# Designing a minibinder for the nitrite reductase small subunit

The target is the nitrite reductase (NADH) small subunit from Actinomycetes.

Target sequence: MTVLHEPPPAAPPGTPPGEDTAPRWTPVCAYTDLLPERGVCALVGRHQIALFRTFDGELFAIGNHDPFSGAQVLSRGIVGTRGGSPVVISPMHRQTFSLATGACLDDPAVAVPTYPVRLSGGAVEVGAP

Starting minibinder: QSNFEEAVKILEKLANHSSNIKKGKLMTDKEMEEEQKLQFELYELIKKDPSKEFIKELIKVAEKLQKEHKAHFTFFSDIIDFFKKELKEQ

Computed backbone of the complex, before any changes:
């Protein structure tokens, strides 16, 4: 299992488990299309999503929008590690975002959305509404 | 050519660029590079002329382009939200 983020939201009480509670999974590339430590970007539904493969092979997906610059650039950021967690540094203003949580390490009031990611038959799939 | 007219041209190019990106596929390096270049240019123009009137008029243009192109509703919503934040911080 390569889903490295928060699990999909739980179904409300009284709802049978089923596909209605699952995110909509969109295949965007093969796992082997991803270079370690280099972001790519895909348009999934209405969302521009930055997708990362870390040196250790973990997968993360965050929104591509940098809230400090207003630009869709996070996929072009520098991947690194801070406090044991994978991060990306925005190329615009150099703010640092956690790939796991989306939180800005430089301003705790700011975060970017995160998206579930999984491998299914060698394809990287991103979960979005 | 005024900074406003230049910013409008950049927004139009962004809207056209975004409409040509195929959903459910990785953006190519060229697509990402062009989008980033246009967004850097827009950001630099806003820094040069951060007046409330300049930003208010850009919001109107971005909202119009969002409706016309529809394909990247969330993308233009992010741009509009950024402009609105800039307006409040003046």
């Amino acid at each position: 299992m390569t889903v490295l983020h928060e699990p999909p939201p739980a179904a409300p009480p009284g709802t049978p488990p089923g596909e209605d509670t699952a995110p909509r999974w969109t295949p965007v590339c093969a796992y082997t299309d991803l270079l370690p430590e280099r972001g790519v970007c895909a348009l999934v539904g209405r969302h521009q999503i930055a997708l990362f493969r870390t040196f250790d092979g973990e997968l993360f997906a965050i929104g591509n929008h940098d809230p400090f610059s207003g630009a869709q650039v996070l996929s072009r950021g520098i991947v690194g590690t801070r406090g044991g967690s994978p991060v990306v540094i925005s190329p615009m203003h150099r703010q640092t975002f956690s790939l796991a949580t989306g939180a800005c390490l430089d301003d705790p009031a700011v975060a970017v959305p995160t998206y579930p990611v999984r491998l299914s038959g060698g394809a990287v799939e991103v979960g979005a509404p | 050519q005024s900074n406003f007219e230049e910013a409008v041209k950049i927004l139009e190019k962004l809207a056209n660029h975004s409409s040509n990106i195929k959903k459910g596929k990785l953006m190519t390096d060229k697509e990402m590079e062009e989008e980033q270049k246009l967004q850097f240019e827009l950001y630099e123009l806003i820094k040069k002329d951060p007046s409330k009137e300049f930003i208010k008029e850009l919001i109107k243009v971005a909202e119009k382009l969002q409706k016309e192109h529809k394909a990247h509703f969330t993308f233009f919503s992010d741009i509009i939200d950024f402009f609105k934040k800039e307006l409040k911080e003046q």

Every structure and outcome here is a model's prediction, and none has been checked by experiment.

## 1. What does Lys23Arg/Gln39Lys do to the starting design?

Predicted affinity is lower. In the starting binder, loop residue Lys23 rests against target Leu43, while Gln39, in helix 2, lies against target Ala71 and Gln72 and hydrogen-bonds to the Gln72 backbone. The model cannot place the mutant reliably, so there are no new contacts to compare. A positive charge at position 39 may suit that uncharged patch poorly, but either mutation could be responsible. The starting design remains the incumbent, the best so far.

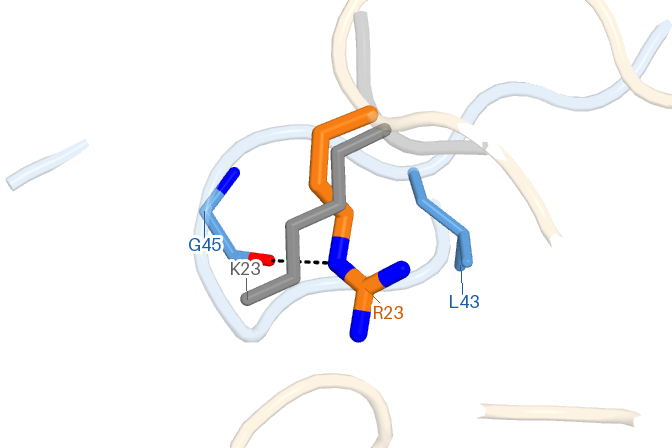
Lys23Arg is shown near target Leu43 and Gly45, with the old side chain in gray, the new one in orange and target residues in blue. In every panel, a dashed line is a polar contact in that particular model; the discussion ignores those that don't recur across predictions.

## 2. How does the binder respond to Phe73Trp?

Predicted affinity is about the same. Phe73, in binder helix 4, packs against target Arg46, and tryptophan does likewise. Either ring can offer a flat face to an arginine, and the larger one finds no additional partner. The incumbent keeps Phe73.

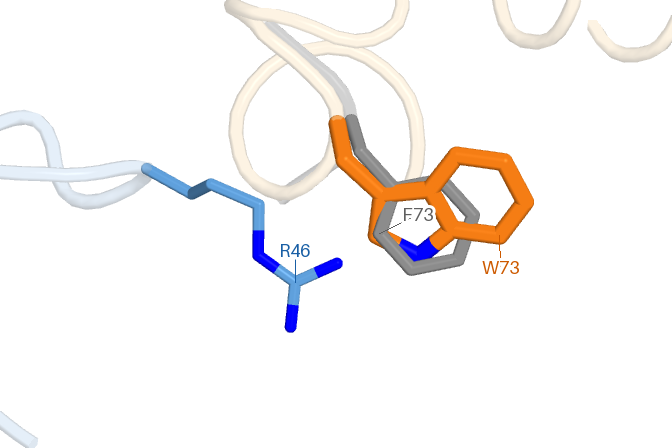
Phe73Trp is shown with target Arg46.

## 3. What follows from Ile79Gln?

This design is more likely to bind, by the model, and becomes the incumbent. Position 79, in binder helix 4, only grazes target Gly70 with either side chain. Elsewhere, binder Met27 stops packing against target Gln48, and binder Gln39 against target Gln72. These contacts do not explain the gain, though a polar residue may simply suit a position so little covered by the target.

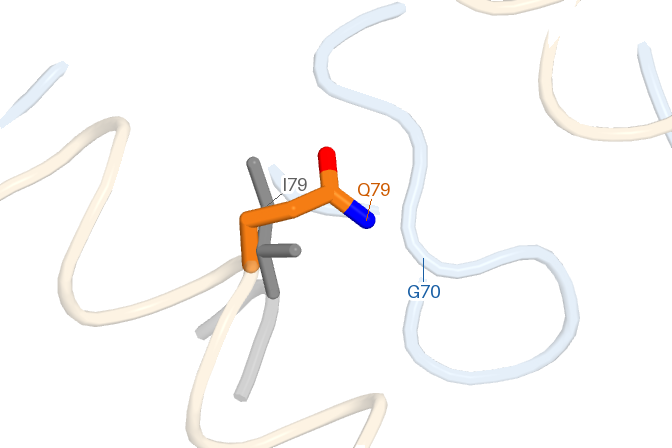
Ile79Gln is shown with target Gly70.

## 4. What happens with Leu26Phe?

Predicted affinity is far lower. Leu26, in the binder's loop, sits against target Val28, Cys29 and Val40, a hydrophobic patch well matched to an aliphatic side chain. With phenylalanine, the model finds no dependable arrangement of the complex. The ring is also hydrophobic, so that property alone appears insufficient, but the precise cause is unclear. Leu26 stays.

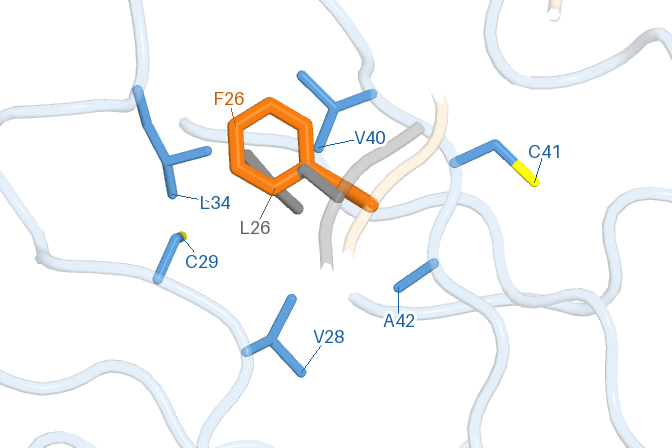
Leu26Phe is shown among target Val28, Cys29, Leu34, Val40, Cys41 and Ala42.

## 5. Does Phe73Asn change the prediction?

The design is about as likely to bind as the incumbent, by the model. Binder Phe73 now only brushes target Arg46, and the asparagine lies against target Leu43 instead. Binder Met27 also regains its contact with target Gln48. Since a large aromatic and a small amide both make little difference, position 73 probably contributes little. The mutation is not kept.

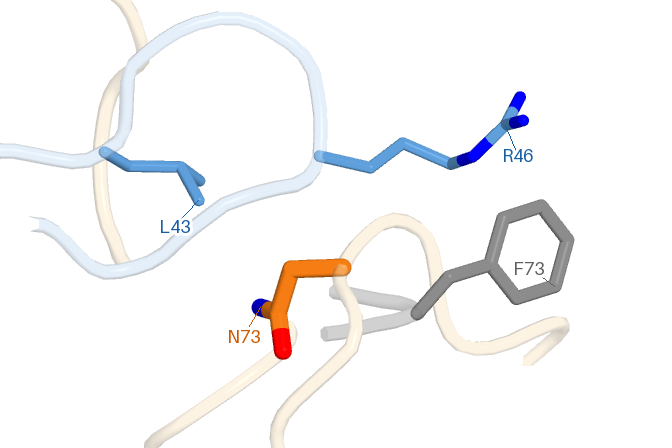
Phe73Asn is shown with target Leu43 and Arg46.

## 6. How does Lys70Pro/Phe75Val fare?

Predicted affinity is higher, and both mutations enter the incumbent. Both lie in binder helix 4, where position 70 has no lasting contact with the target as lysine or proline. At position 75, phenylalanine packs against target Gln72, whereas valine meets target Gln48. The smaller side chain may fit better among these polar residues, or proline may help by restricting the backbone. This design cannot separate the two effects.

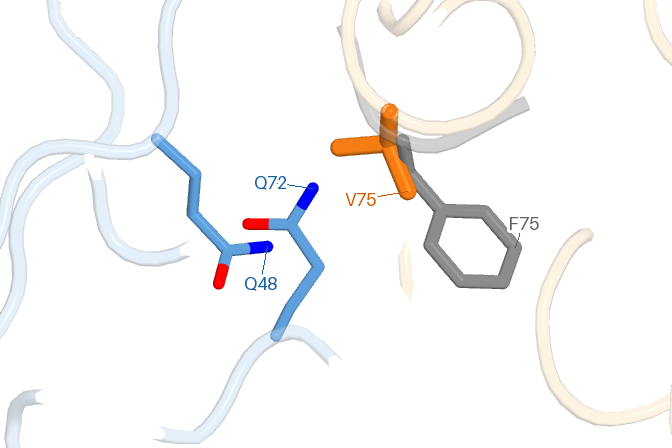
Phe75Val is shown with target Gln48 and Gln72.

## 7. What is the effect of Met32Asn?

The binder is less likely to bind, by the model. Met32, in helix 2, lays its flexible, nonpolar side chain on target Val40 and Cys41. Asparagine leaves that strand, hydrogen-bonding to target Ser75 and touching target Arg76, while binder Gln39 recovers its packing on target Gln72. The new contacts apparently fail to repay the loss of hydrophobic cover, and the incumbent retains Met32.

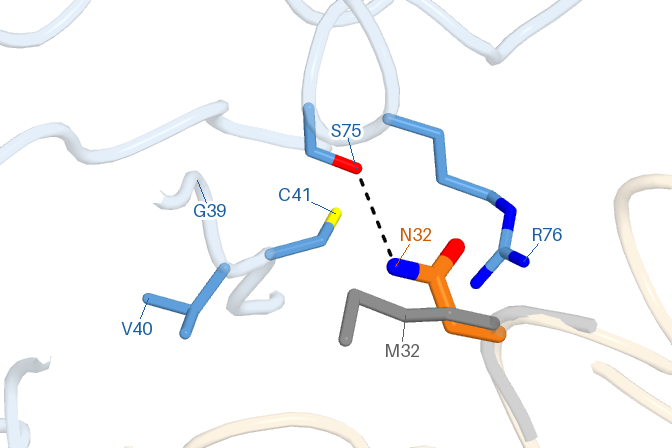
Met32Asn is shown with target Gly39, Val40, Cys41, Ser75 and Arg76.

## 8. Where does Met27Gln leave the design?

Predicted affinity is lower, so Met27 stays. This binder loop residue forms a backbone-to-backbone hydrogen bond with target Cys41 and also packs against it. Glutamine preserves both interactions, so the contacts alone do not account for the drop. One plausible reason is that an amide costs more than methionine's thioether to remove from water.

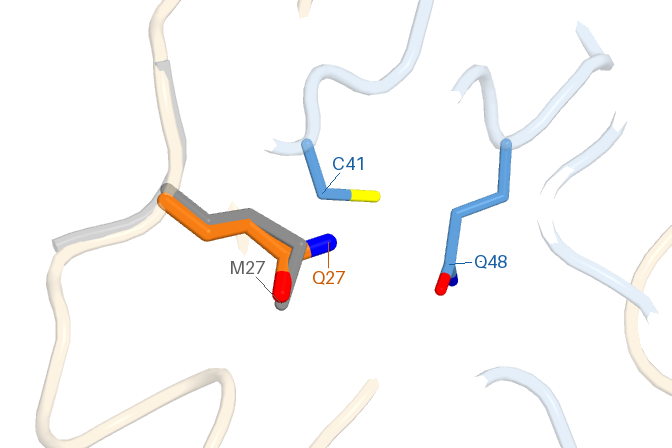
Met27Gln is shown with target Cys41 and Gln48.

## 9. What comes of Gln36Ala/Tyr43His?

By the model, this design is less likely to bind. In binder helix 2, Gln36 packs against target Val73 and Arg76 and hydrogen-bonds to Arg76, whereas alanine scarcely reaches either. Tyr43, further along the helix, contacts target Ser69, Met92 and His93, with a hydrogen bond to His93. Histidine keeps all of these and adds a bond to the Ser69 backbone. The cost could come from shortening residue 36 or from the smaller, more polar ring at 43. Neither mutation is carried forward.

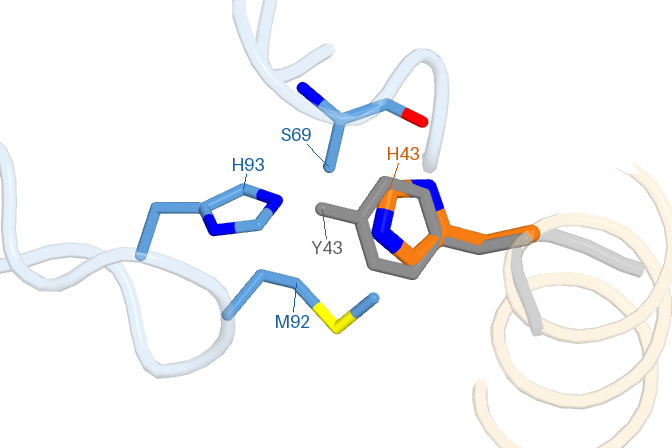
Tyr43His is shown with target Ser69, Met92 and His93.

## 10. What does Gln36Ser do on its own?

Predicted affinity is essentially unchanged, and the incumbent stands. Serine loses the hydrogen bond to target Arg76 and only skims that residue and target Val73. Meanwhile, binder Gln39 gains packing on target Gln72, and binder Val75 loses it on target Gln48. The bond to Arg76 therefore looks dispensable here. That casts some suspicion on Tyr43His in design 9, although serine and alanine are not equivalent.

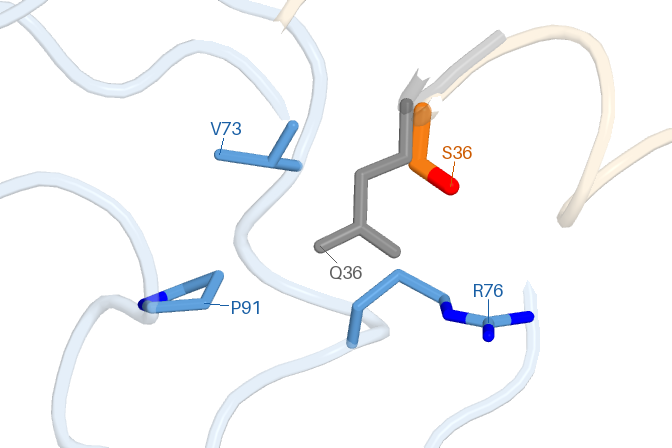
Gln36Ser is shown with target Val73, Arg76 and Pro91.

## 11. How does Lys25Leu/Phe40Asp compare with the incumbent?

It is far less likely to bind, by the model, and is dropped. Binder loop residue Lys25 has only glancing contact with target Val28, Cys41, Ala42 and Leu43, while Phe40, in helix 2, packs against target Met92. The mutant has no trustworthy predicted placement. Replacing a ring with a carboxylate beside methionine is chemically unfavorable and a reasonable suspect, but the loop mutation may also contribute.

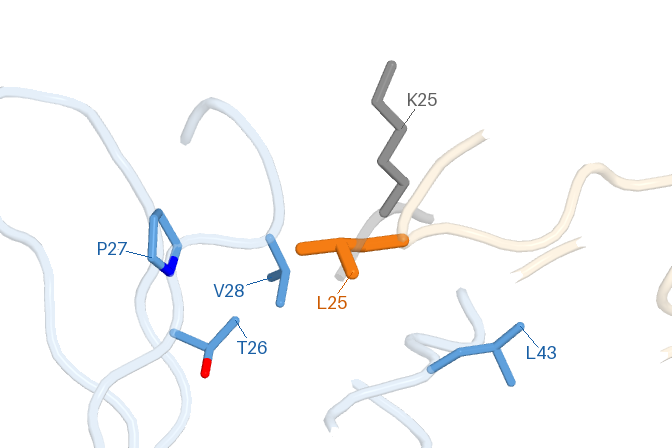
Lys25Leu is shown with target Thr26, Pro27, Val28 and Leu43.

## 12. What difference does Glu35Gln make?

Predicted affinity is higher, making this the new incumbent. Glu35, in binder helix 2, packs against target Gln72. Glutamine hydrogen-bonds to target Gln48 and to the Gln72 backbone, and binder Gln39 regains its own bond to that backbone. The side chain hardly changes in size, but it sheds a charge and can now donate hydrogen bonds as well as accept them. That probably suits this neutral, polar site.

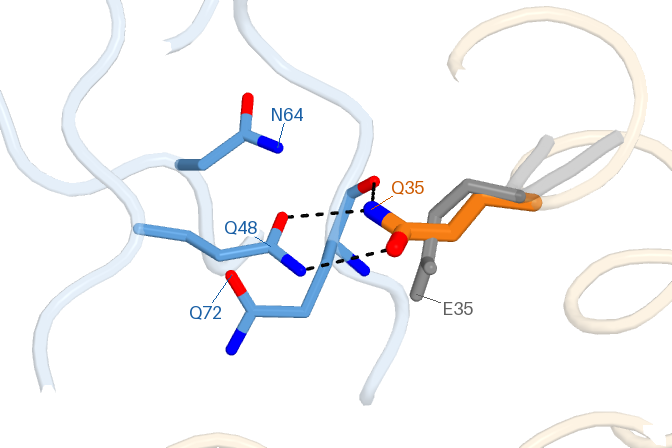
Glu35Gln is shown with target Gln48, Asn64 and Gln72.

## 13. What is the result of Leu26Tyr/Gln39Gly?

The design is more likely to bind, by the model, and both mutations are kept. Binder Leu26 touches target Cys29 and Val40; tyrosine extends this to Val28, Asp33 and Ala42 and hydrogen-bonds to Asp33. Binder Gly39 gives up glutamine's bond to the target Gln72 backbone and only grazes target Ala71 and Met92. Binder Gln35 and Gln36 gain packing on target Gln72 and Pro91, respectively, while binder Lys23 leaves target Leu43.

Ring size alone now seems an unlikely explanation for design 4. Tyrosine's hydroxyl may make the difference, or glycine may let helix 2 settle differently, but neither mutation is tested alone.

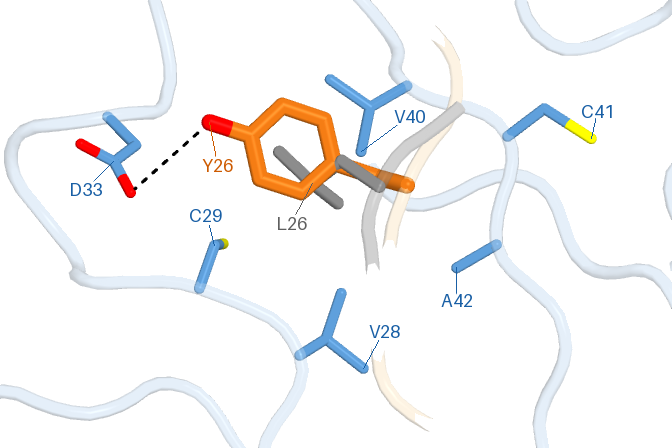
Leu26Tyr is shown among target Val28, Cys29, Asp33, Val40, Cys41 and Ala42.

## 14. How does Gln36Ser/Phe40Leu perform?

Predicted affinity is lower, and the incumbent holds. Binder Ser36 forfeits glutamine's bond to target Arg76 and its packing on Val73, Arg76 and Pro91. Binder Leu40 keeps phenylalanine's contact with target Met92 and adds Ala71 and Val73. Elsewhere, binder Gln35 loses its bond to the target Gln72 backbone, and binder Val75 loses contact with Gln72. Serine's neutrality in design 10 points toward Leu40, but Gln36 may matter more now that position 39 is glycine.

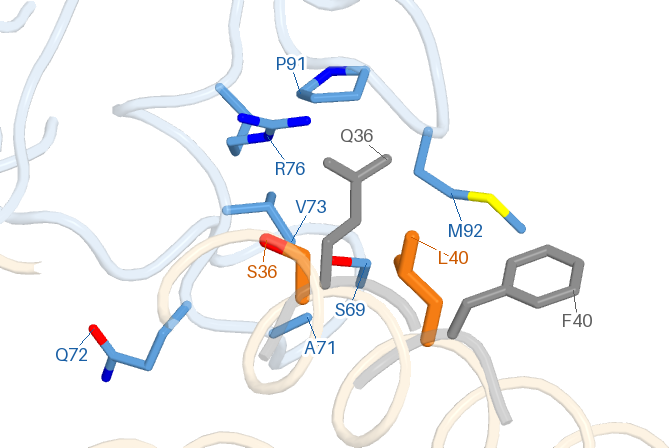
Gln36Ser/Phe40Leu is shown with target Ser69, Ala71, Gln72, Val73, Arg76, Pro91 and Met92.

## 15. What does the model make of Gly39Gln/Thr74Ala?

Predicted affinity is far lower, so neither mutation is adopted. Unlike glycine, the restored binder Gln39 packs against target Ala71 and Val73, but it does not recover its earlier bond to Gln72. In binder helix 4, Ala74 keeps threonine's contact with target His47 and loses the hydrogen bond to the target Arg46 backbone. Binder Tyr26 also loses its bond to target Asp33, and binder Gln35 its packing on target Gln72. Changes so widely spread suggest a shift in how the binder sits, without revealing which mutation drives it.

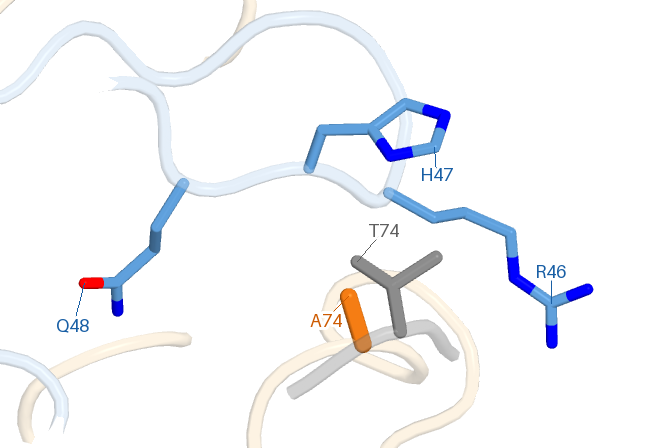
Thr74Ala is shown with target Arg46, His47 and Gln48.

## 16. What happens with Tyr26Val/Thr74Ala?

This design is more likely to bind, by the model, and takes over as the incumbent. Binder Val26 gives up tyrosine's contacts with target Asp33 and Ala42, keeps Val28, Cys29 and Val40, and adds a backbone-to-backbone hydrogen bond with Val28. Valine favors extended backbones, which may help the loop pair with this strand. Binder Ala74 again retains target His47 without the bond to Arg46.

Binder Met27 regains target Gln48, and binder Asp78 gains a backbone hydrogen bond to target His65. Packing is lost between binder Glu33, Gln36 and Val75 and target Arg76, Pro91 and Gln48, respectively. Neither mutation can be credited alone, but Ala74 is evidently tolerated here, which makes Gln39 the likelier burden in design 15.

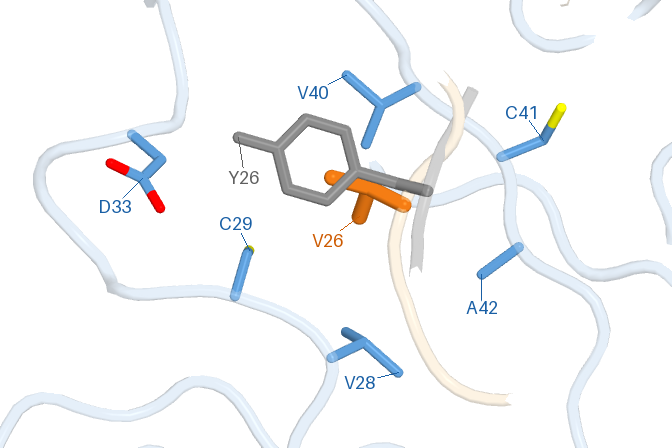
Tyr26Val is shown among target Val28, Cys29, Asp33, Val40, Cys41 and Ala42.

## The best design and what the target favors

Design 16 is the best overall, with a confidently modelled interface and far higher predicted affinity than the start. It carries Leu26Val/Glu35Gln/Gln39Gly/Lys70Pro/Thr74Ala/Phe75Val/Ile79Gln.

Final sequence: QSNFEEAVKILEKLANHSSNIKKGKVMTDKEMEEQQKLGFELYELIKKDPSKEFIKELIKVAEKLQKEHPAHFAVFSDQIDFFKKELKEQ

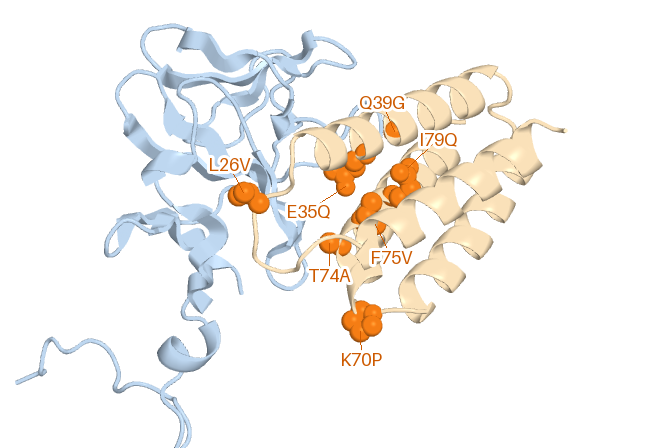
The whole final complex is shown with the target in pale blue, the binder in pale orange and side chains that differ from the start as orange spheres.

The predictions favor a binder loop that pairs with the target's strands, through backbone bonds from Gly24, Val26 and Met27 to target Leu43, Val28 and Cys41. They also favor nonpolar cover over target Val28, Cys29, Val40 and Cys41, supplied by binder Val26, Met27 and Met32. Tyrosine can serve at 26 alongside Gly39.

In binder helix 2, the model prefers a neutral amide at 35 for target Gln48 and Gln72. The best design pairs this with glycine at 39 and keeps aromatic Phe40 and Tyr43 against target Met92, although these positions are only changed alongside others. Gln36 bonds to target Arg76, but serine is tolerated there in one setting.

In binder helix 4, the unvaried Asp78 and Phe82 meet the target loop from His65 to Gln72. The favored designs have small side chains at 74 and 75, proline at 70 and a polar residue at 79, while position 73 is permissive.

The predictions argue against phenylalanine at binder position 26, amides at 27 or 32, and a return to glutamate at 35. More tentatively, because the evidence comes from paired mutations, they discourage aspartate or leucine at 40, histidine at 43, and lysine or a restored glutamine at 39.